Notes on a minibinder for an ABC transporter ATPase from Streptococcus uberis

A small helical protein has to hold on to a surface that is greasy in the middle and charged around the edge. The target is the ATP-binding protein of an ABC transporter from Streptococcus uberis, the type of subunit that hydrolyzes ATP to power transport across a membrane. The binder must bury enough apolar side chain to fill the greasy part, yet meet the rim without setting like charges against each other. All structures and outcomes here are computed: a prediction model, not an assay, says which version looks better, and whether any of them binds in reality is unknown.

Target sequence: MDLKLELVNVSKKVDKTEILHHINCCFNEGINGILGANGAGKTTLLNLIINNKKYKGDIFFNNKPFNNININEIGFLPQDFNCFESFSAIEFMDYMAILKGVSKESRKEECEYYLSLVGLNLVSRQKINTFSGGMKQRLGIAQALLNNPKILIFDEPTVGLDPKERLKFRNMLSQLSQNRIVIFSSHIVSDIEEIASSITIIKKGRIEGHGNMESLLLELEGKIWEFVEEVQEKFKPDNDMILISENTQKEKKGFRVYSPIKPYPNAVLVEPKLEDLYIYHFRDEVK
Starting binder, 82 residues: NENKFFLRFILKLFKKELKKLLKKLEKKYEKEDNEEAKEIIEAAQEVLEFIDSDDDDVIDYDYKDFMKVMEALFKMIKKELD

In silico complex, binder last:
């Protein structure tokens, strides 16, 4: 009934360099977001789950060793599948359905169903090389769903999508997460904030935070401030203060900062946001 | 490159399905002398031996050409199983 993928003290080396360090996290039924900068270990973590070898530690699916899982229980949305661009969408779907073990009797119907679900039914006979980035992404979702897998893994799925396409993706994920573990990676805070019910923050191959947004933001409670200054004033943070954002309207600058104590008499305490937490964790990286 | 991770996933799927289809084909022609089926069985066994190396060298081949071989092999097996 309740789906769970659990990593216990998982470490991974690539070419004698440890990329993942003692990872402990749990992905449950619903939408699980992995947030981190590029190079933080997101893709290595996803690939480790997909390929399931050459790591230390243990992975469990529904409290059983993960190596017992049928590979058909995993649907994978890659960032790019250019090697299939000469196929039509329906040819690619049929090929993937065969590889995933969809029965001969249901194959045509299942392929047509998922193409329709992602809004590609009218272009199914067109070659993939004619598809926009959003169309390729929707085709990638359709193939990932073949044979009704219980684990869906999406690697940076919102890159290259315009706002309308992102909204469609968000709505689709909500439906896909019923009775499934959906794991998606992103470096875009707003996508994680709007979509994920569980968040994992990874930095330099380590888990920096894991849980729902409410529990993660407790770290910053009472420490996020806003204040306004004249445009010509220079912001002078002390060592314990972190600039989150600033804007300029007319003759004034608005500042949003992390500070463990009230930074100025006119500063107003405000509720933390996931972006505040991201800046807090990744403040040592140059923008 | 990110294509390598997806292609590795595809290769794992292909290996599993090819073994399944090959077993069916071998059983269908177990006592029958069919030269075309025999050639297909031998080709499939060679592809499986190549894939089973579990060696990163398999990943370094031109996957476009390998995908064409896999597609052709599946079509030939499906034809013989019909």
């Amino acid at each position: 009934m309740d789906l769970k993928l659990e990593l216990v003290n998982v470490s991974k080396k690539v070419d004698k360099t440890e990329i993942l360090h003692h990872i402990n996290c749990c992905f449950n039924e619903g939408i699980n977001g992995i947030l981190g900068a590029n190079g933080a270990g997101k893709t290595t973590l996803l690939n480790l789950i997909i390929n399931n070898k050459k790591y230390k530690g243990d992975i469990f699916f529904n409290n059983k060793p993960f190596n017992n899982i049928n590979i058909n229980e995993i649907g994978f949305l890659p960032q790019d599948f250019n090697c299939f661009e000469s196929f039509s969408a329906i040819e690619f779907m049929d090929y993937m359905a065969i590889l995933k073990g969809v029965s001969k009797e249901s194959r045509k119907e299942e392929c047509e169903y998922y193409l329709s679900l992602v809004g590609l039914n009218l272009v199914s006979r067109q070659k993939i090389n004619t598809f926009s980035g959003g169309m390729k992404q929707r085709l990638g979702i359709a193939q990932a769903l073949l044979n009704n897998p219980k684990i869906l893994i999406f690697d940076e799925p919102t890159v290259g999508l315009d706002p309308k396409e992102r909204l469609k993706f968000r709505n689709m994920l909500s439906q896909l997460s019923q009775n499934r573990i959906v794991i998606f990676s992103s470096h875009i805070v707003s996508d994680i904030e709007e979509i994920a019910s569980s968040i994992t923050i990874i930095k330099k191959g380590r888990i920096e935070g894991h849980g729902n947004m409410e529990s993660l933001l407790l770290e910053l409670e009472g420490k996020i401030w806003e204040f306004v200054e004249e445009v010509q004033e220079k912001f002078k943070p002390d060592n314990d203060m972190i600039l989150i954002s600033e804007n300029t309207q007319k003759e004034k600058k608005g500042f949003r900062v992390y500070s463990p104590i009230k930074p100025y008499p006119n500063a107003v305490l405000v509720e933390p946001k996931l972006e505040d937490l991201y800046i807090y964790h990744f403040r040592d990286e140059v923008k | 490159n990110e294509n390598k991770f997806f292609l590795r996933f595809i290769l794992k799927l292909f290996k599993k399905e090819l073994k399944k289809l090959l077993k069916k084909l071998e059983k269908k022609y177990e006592k029958e002398d069919n030269e075309e089926a025999k050639e297909i069985i031998e080709a499939a066994q060679e592809v499986l031996e190549f894939i089973d190396s579990d060696d990163d060298d398999v990943i370094d081949y031109d996957y476009k050409d390998f995908m064409k071989v896999m597609e052709a092999l599946f079509k030939m097996i499906k034809k013989e199983l019909d």

On the target, the apolar part of the site includes I50, I71, I74, F76, F81, F84, Y95, M96, I98 and L99. Around it lie the basic residues K53, K54, K100, K104 and R107 and the acidic residues E91, D94 and D155. The starting binder lays its first helix along the apolar strip, with F5, F6, F9, L13 and F14 facing the target, and its third helix adds M67 and F74. Each mutant below is compared with the reference, meaning the best design so far. The starting binder is the first reference.

The first mutant is F6L/K78D/D82Q. In the reference, binder F6 in helix 1 packs against target F76, P78, F81 and F84. Binder K78, in helix 3, sits near target R107, like charge facing like charge, and D82 at the chain end has no lasting contact. The mutant underperforms in silico, and the reference stays. L6 keeps P78 and F81 but loses F76 and F84, D78 only grazes I98 instead of pairing with R107, and Q82 brushes K104. A leucine offers less surface than a phenylalanine, which may account for part of the loss, but the three mutations cannot be separated.

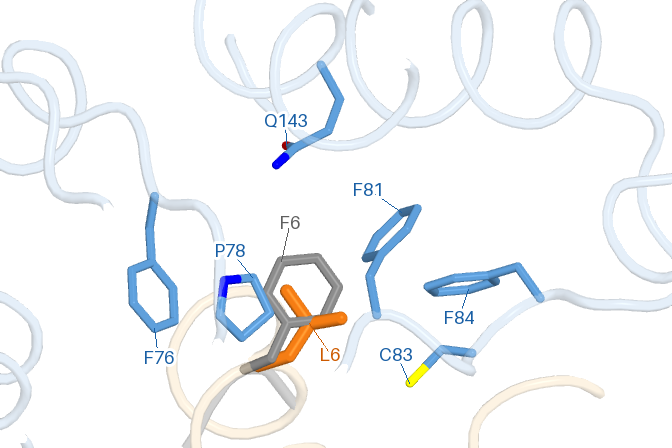
Close-up of F6L, with the old side chain in gray, the new one in orange and target residues F76, P78, F81, C83, F84 and Q143 in blue. Throughout, dashed lines are the polar contacts of just the one model drawn; some don't hold up in repeat predictions, and the text doesn't count them.

Next comes K12H/D54Y. Binder K12, in helix 1, hydrogen-bonds to the backbone of target N51 and lies against I71, while D54, in a loop, only brushes target K53. Predicted binding is essentially unchanged, so the reference is kept. H12 still packs on N51 and I71 but gives up the hydrogen bond, and Y54 finds no stable partner. Histidine probably preserves enough of the packing to make up for the lost bond.

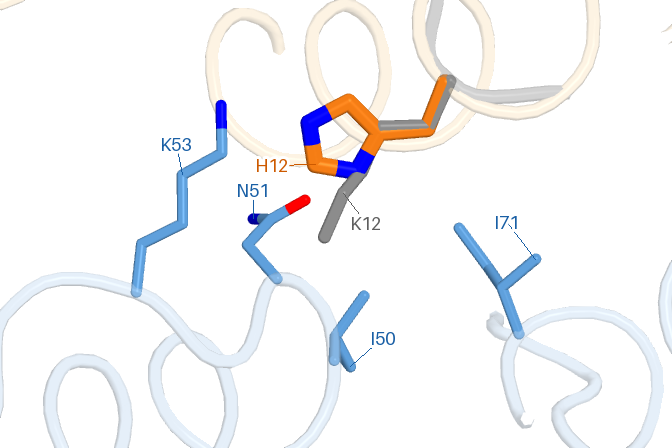
Close-up of K12H, with target residues I50, N51, K53 and I71.

The mutant K12R/L13F changes two neighbors in helix 1. K12 has the contacts just described, and L13 rests on target I71 and L99. The modelled interaction comes out level with the reference, which is not replaced. R12 now hydrogen-bonds to the backbone of I50 and keeps I71, while F13 spreads over I71, N72, L99 and K100. The larger ring gathers more contacts without a predicted gain. One possible offset is binder R8, which now sits close to target K53, positive against positive.

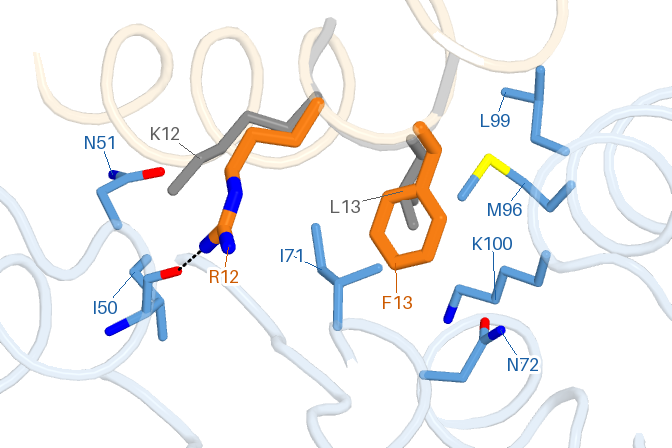
Close-up of L13F and K12R, with target residues I50, N51, I71, N72, M96, L99 and K100.

N3L/R8I/E71H touches both helices. Binder N3 makes only light contact with target D80, F81 and N82, R8 grazes N51, and E71 in helix 3 skims F87 and Y95. This combination is computed to be favorable, and it becomes the new reference. L3 now packs on F81 and C83, I8 settles on N51, and H71 packs on F87 and Y95. All three positions turn glancing contacts into firmer ones, a plausible reason for the gain, though nothing here says which mutation matters most.

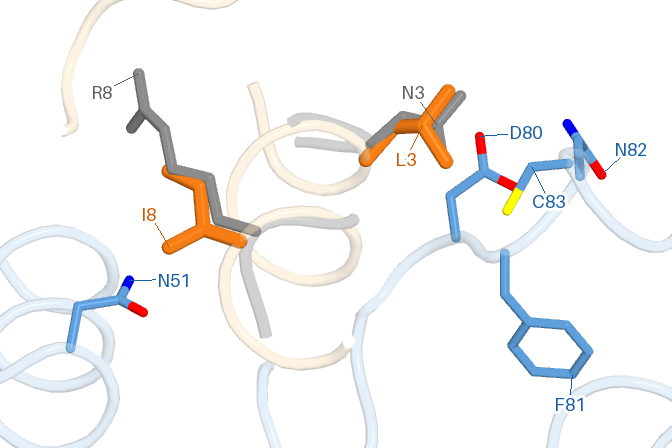
Close-up of N3L and R8I, with target residues N51, D80, F81, N82 and C83.

In F9L/D52S, the main change is at the center of helix 1. Binder F9 fills the space between target I50, I71, I74 and F76, whereas D52 sits in a loop without a steady contact. The modelled interaction gets weaker, and the reference carries on. L9 holds I50, I71 and F76 but no longer reaches I74, and binder F74 loses Y95. S52 still touches nothing lasting, so the smaller side chain at position 9 is the likelier cause, though not a proven one.

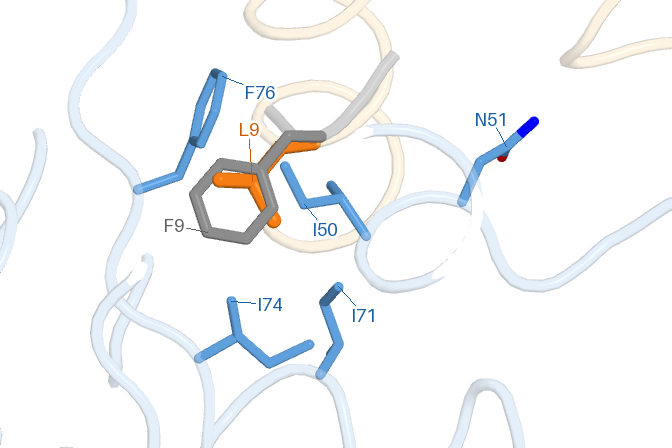
Close-up of F9L, with target residues I50, N51, I71, I74 and F76.

I10H/S53K replaces an apolar residue at the helix 1 interface and a loop serine. Binder I10 packs on target M96, and binder S53 brushes target K53. Predicted binding is about the same as before, and the reference stands. H10 turns to F84 and Y95 and adds a hydrogen bond to Y95, while the new binder lysine at 53 has no steady contact. The aromatic, polar histidine seems able to trade one set of partners for another at little net cost.

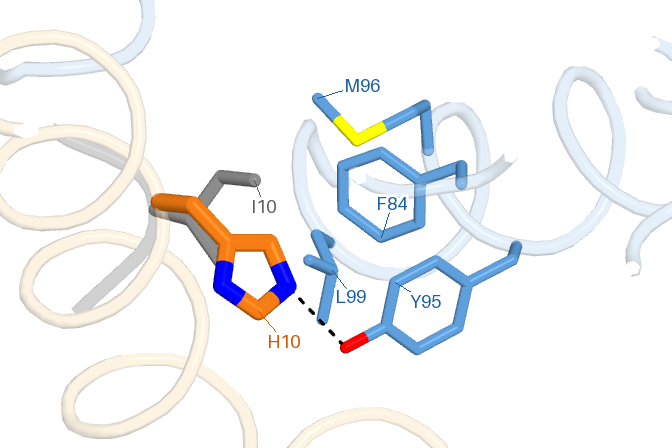
Close-up of I10H, with target residues F84, Y95, M96 and L99.

F9Q/K78G returns to position 9. F9 still fills the pocket of I50, I71, I74 and F76, and K78 in this reference forms a salt bridge with target D94 and packs on I98. The mutant falls far below the reference in silico, which therefore remains. The model no longer places the binder with confidence, so there are no new contacts to interpret. A polar amide is a poor match for an apolar pocket, and glycine removes the whole side chain at 78. Either or both could contribute.

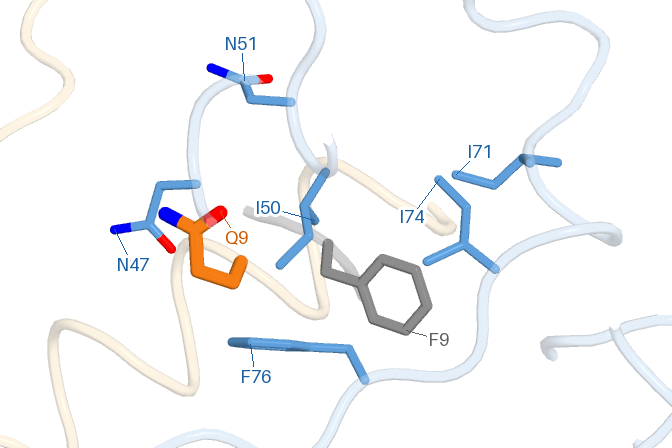
Close-up of F9Q, with target residues N47, I50, N51, I71, I74 and F76.

F14Y is a single mutation that adds one hydroxyl group. Binder F14, in helix 1, packs on target L99. Predicted binding is reduced by a wide margin, and the reference is unchanged. Again the binder has no trustworthy placement. The added polar group may be unwelcome beside the apolar L99, but the contacts cannot explain why so small a change costs so much.

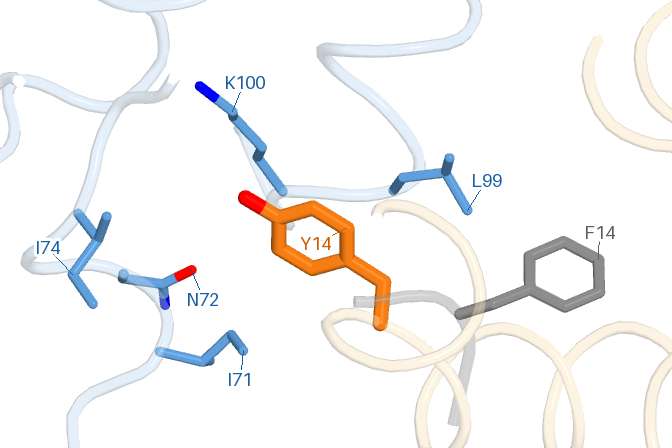
Close-up of F14Y, with target residues I71, N72, I74, L99 and K100.

L13E/M70Q/D82E puts polar or charged groups at two contact positions and lengthens an acid. Binder L13 packs on target I71 and K100, M70 only skims Y95, and D82 pairs with R107 while its backbone hydrogen-bonds to K104. The set is computed to be unfavorable, and the reference is retained. E13 keeps I71 but loses K100, Q70 gains packing and a hydrogen bond with Y95, and E82 now pairs with K104 rather than R107. Contacts from binder F9 to F76 and from K12 to N51 also disappear. A charged group against I71 is a reasonable suspect, though the three changes arrive together.

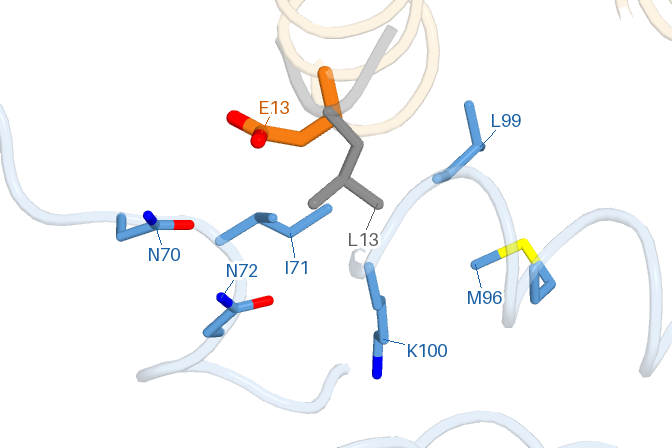
Close-up of L13E, with target residues N70, I71, N72, M96, L99 and K100.

K12D tests position 12 by itself. In this reference, K12 packs on N51 and I71 and lies close to target K53, where the charges are alike. One might expect an acid to do well here. Instead the mutant underperforms in silico, leaving the reference in place. D12 does form a salt bridge with K53, but it gives up the packing on N51 and I71. The likely lesson is that the length and the carbon chain of lysine are worth more here than a charge pair at the rim.

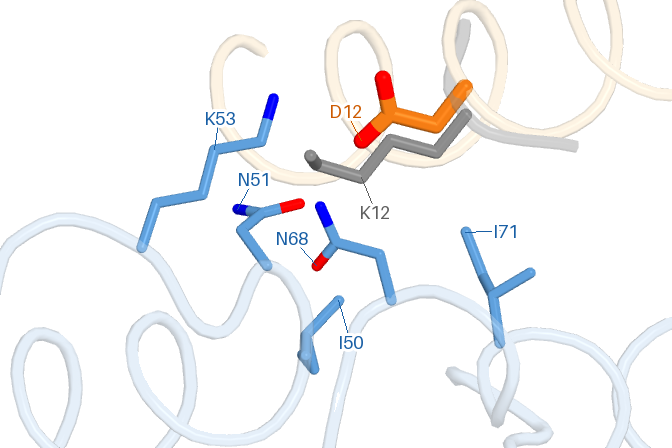
Close-up of K12D, with target residues I50, N51, K53, N68 and I71.

F9W/D55N offers the F9 pocket a larger aromatic ring. F9 contacts I50, I71, I74 and F76 as before, and binder D55 grazes target K54. The modelled interaction weakens, so the reference is not updated. W9 keeps I50 and F76 but swaps I71 and I74 for M96 and K100, and N55 only brushes K53. Tryptophan is probably too bulky to settle where phenylalanine does, with the caveat that D55N came along.

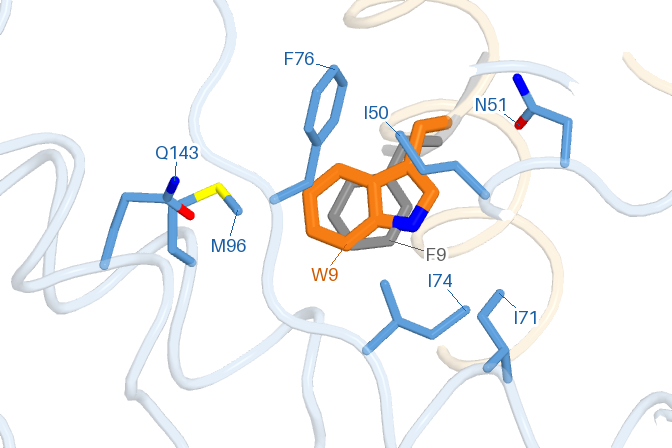
Close-up of F9W, with target residues I50, N51, I71, I74, F76, M96 and Q143.

F14M is another lone mutation at the position that packs on L99. It outperforms in silico and becomes the new reference. M14 still packs on L99, so the direct contact looks much the same. Elsewhere, binder M67 now packs on F87 and Y95, and K64 on C83. Methionine is apolar and flexible, which suits a leucine neighbor and may let helix 3 settle closer, though that link is only an inference.

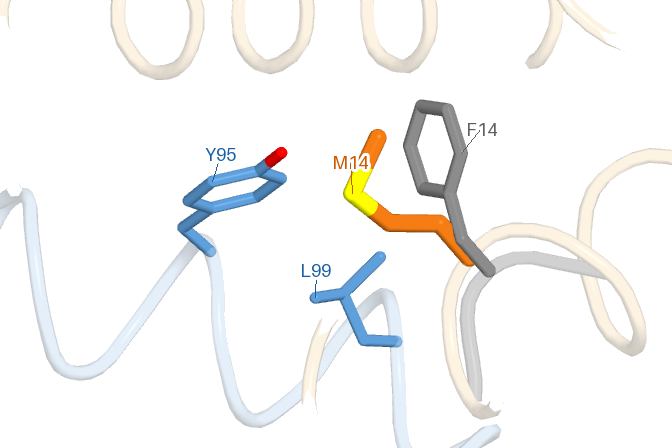
Close-up of F14M, with target residues Y95 and L99.

F9I/D82E pairs a branched aliphatic residue at position 9 with a longer acid at the chain end. F9 has its usual four partners, and D82 forms a salt bridge with target K104. Predicted binding drops sharply, and the reference holds. I9 keeps only I50 and F76, E82 loses K104, and M67 lets go of F87 and Y95. Isoleucine likely fills the pocket too poorly, but the lost salt bridge could also count.

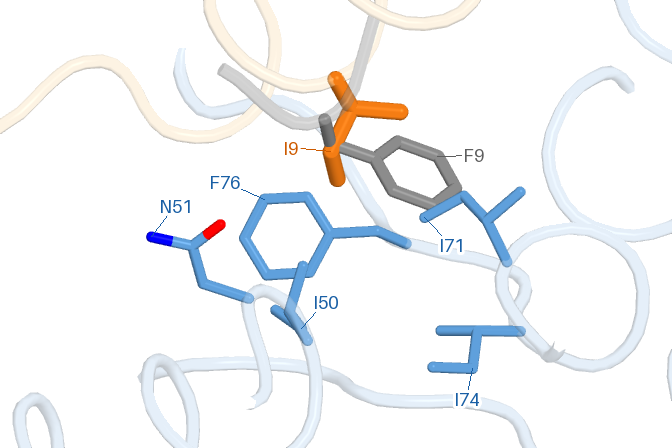
Close-up of F9I, with target residues I50, N51, I71, I74 and F76.

E2S changes one residue near the start of helix 1. Binder E2 packs on target Q79 but lies near D155, acid beside acid. The modelled interaction gets stronger, and the mutant is the new reference. S2 stays on Q79, hydrogen-bonds to its backbone, and makes another hydrogen bond to D155. Replacing a repelling charge with a small, neutral, polar group is the simplest explanation.

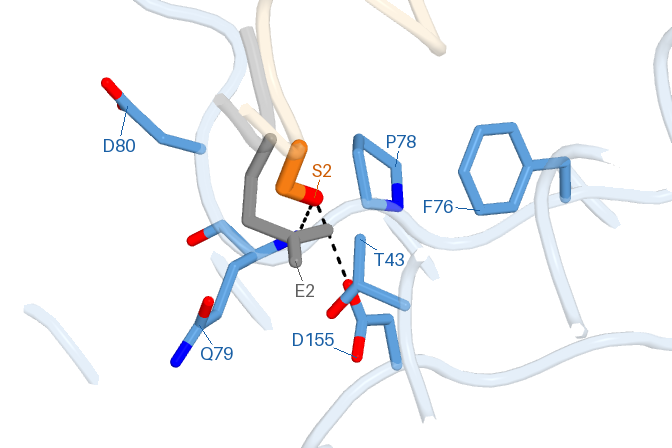
Close-up of E2S, with target residues T43, F76, P78, Q79, D80 and D155.

F5M/F9Y/K68D spans both helices. Binder F5 packs on target T43 and N47, F9 fills its pocket, and K68 in helix 3 packs on S86 and F87 and forms a salt bridge with E91. The result is computed to be strongly unfavorable, so the reference stays. M5 actually touches more residues, among them L46, I50 and F76, and Y9 keeps all four partners while adding hydrogen bonds to K100 and the backbone of I74. D68, however, has no steady contact. An acid cannot pair with E91, so this is the clearest visible loss, but the blame cannot be assigned with certainty.

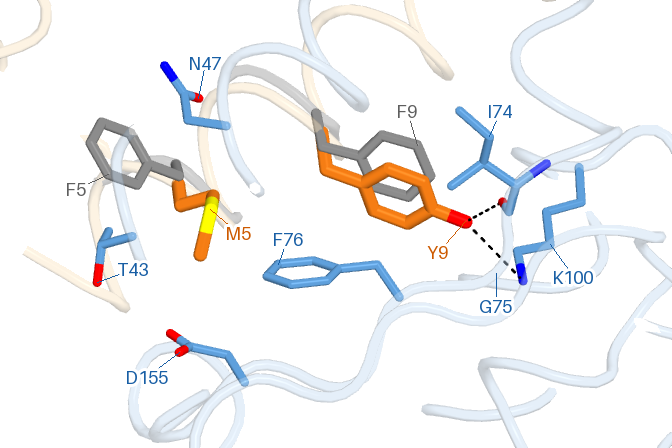
Close-up of F9Y and F5M, with target residues T43, N47, I74, G75, F76, K100 and D155.

K64Q/K78Y removes two lysines from helix 3. Binder K64 packs on target C83, and K78 again lies near R107 with matching charge. Predicted binding is improved, and this mutant becomes the reference. Q64 keeps C83 and gains a hydrogen bond to the backbone of N82, while Y78 packs on R107. An aromatic ring is a better neighbor for an arginine than a lysine is, which may help, but the two mutations share the credit.

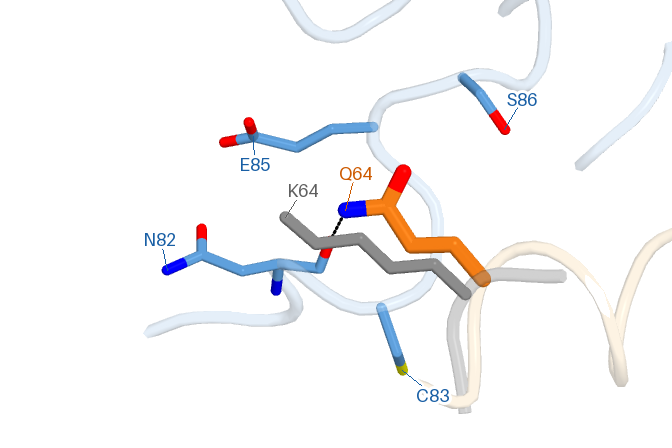
Close-up of K64Q, with target residues N82, C83, E85 and S86.

L81Q alters a residue near the end of helix 3 that has no steady contact with the target. The mutant underperforms in silico, and the reference survives. Q81 does pack on I98, but binder L3 loses F81, F6 loses F84, and Q64 loses its hydrogen bond to N82. The contacts show a rearrangement without explaining how a change at 81 sets it off.

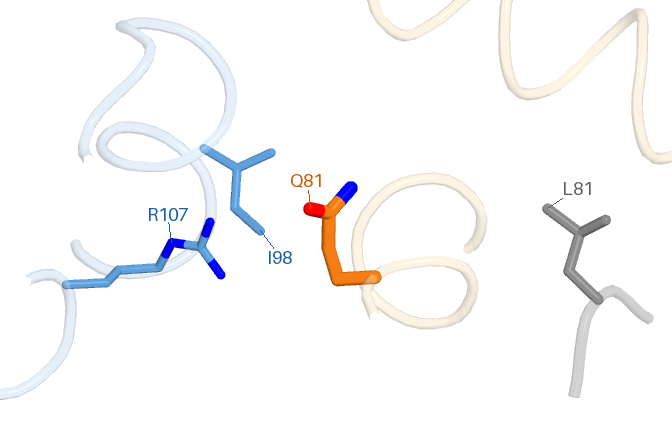
Close-up of L81Q, with the old binder laid onto the new pose and target residues I98 and R107.

The best design overall is therefore the K64Q/K78Y mutant, which also carries N3L, R8I, E71H, F14M and E2S. It is predicted to outperform the starting binder by a large margin, with a confidently modelled interface.

Best design: NSLKFFLIFILKLMKKELKKLLKKLEKKYEKEDNEEAKEIIEAAQEVLEFIDSDDDDVIDYDYQDFMKVMHALFKMIYKELD

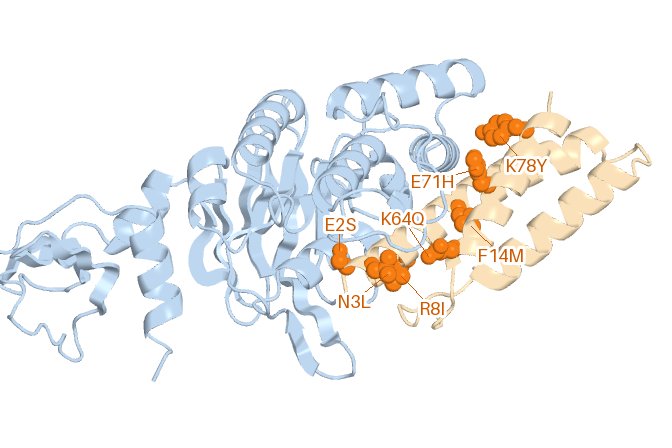
The whole final complex, with the target in pale blue, the binder in pale orange and the side chains that differ from the start as orange spheres.

What the predictions favor is an apolar helix 1 with carefully matched edges. Binder position 9 is the most heavily tested: leucine, isoleucine, tryptophan, glutamine and tyrosine all appear in weaker mutants, so phenylalanine is the choice for the pocket of I50, I71, I74 and F76, although every one of those trials included another mutation. Position 14, against L99, is tested cleanly: methionine beats phenylalanine, and tyrosine does badly. Position 13 accepts leucine, or phenylalanine alongside K12R, while glutamate appears only in a losing set. Position 12 wants a side chain that can lie over N51 and I71; lysine, arginine and histidine come out level, and aspartate alone is worse despite its salt bridge. Position 10 tolerates isoleucine or histidine.

At the edges, charge needs matching residue by residue. Serine at position 2 is favored over glutamate beside D155. Lysine at 68 pairs with E91, and its swap to aspartate belongs to a much weaker set. Glutamine at 64 and tyrosine at 78 arrive together in a better design, as do leucine at 3, isoleucine at 8 and histidine at 71, so their separate values remain open. Aspartate at 82 can pair with K104, and no replacement there appears in an improved mutant. The things to avoid are polar groups facing L99, like charges beside D155, and the assumption that a new salt bridge or a longer list of contacts guarantees a better prediction.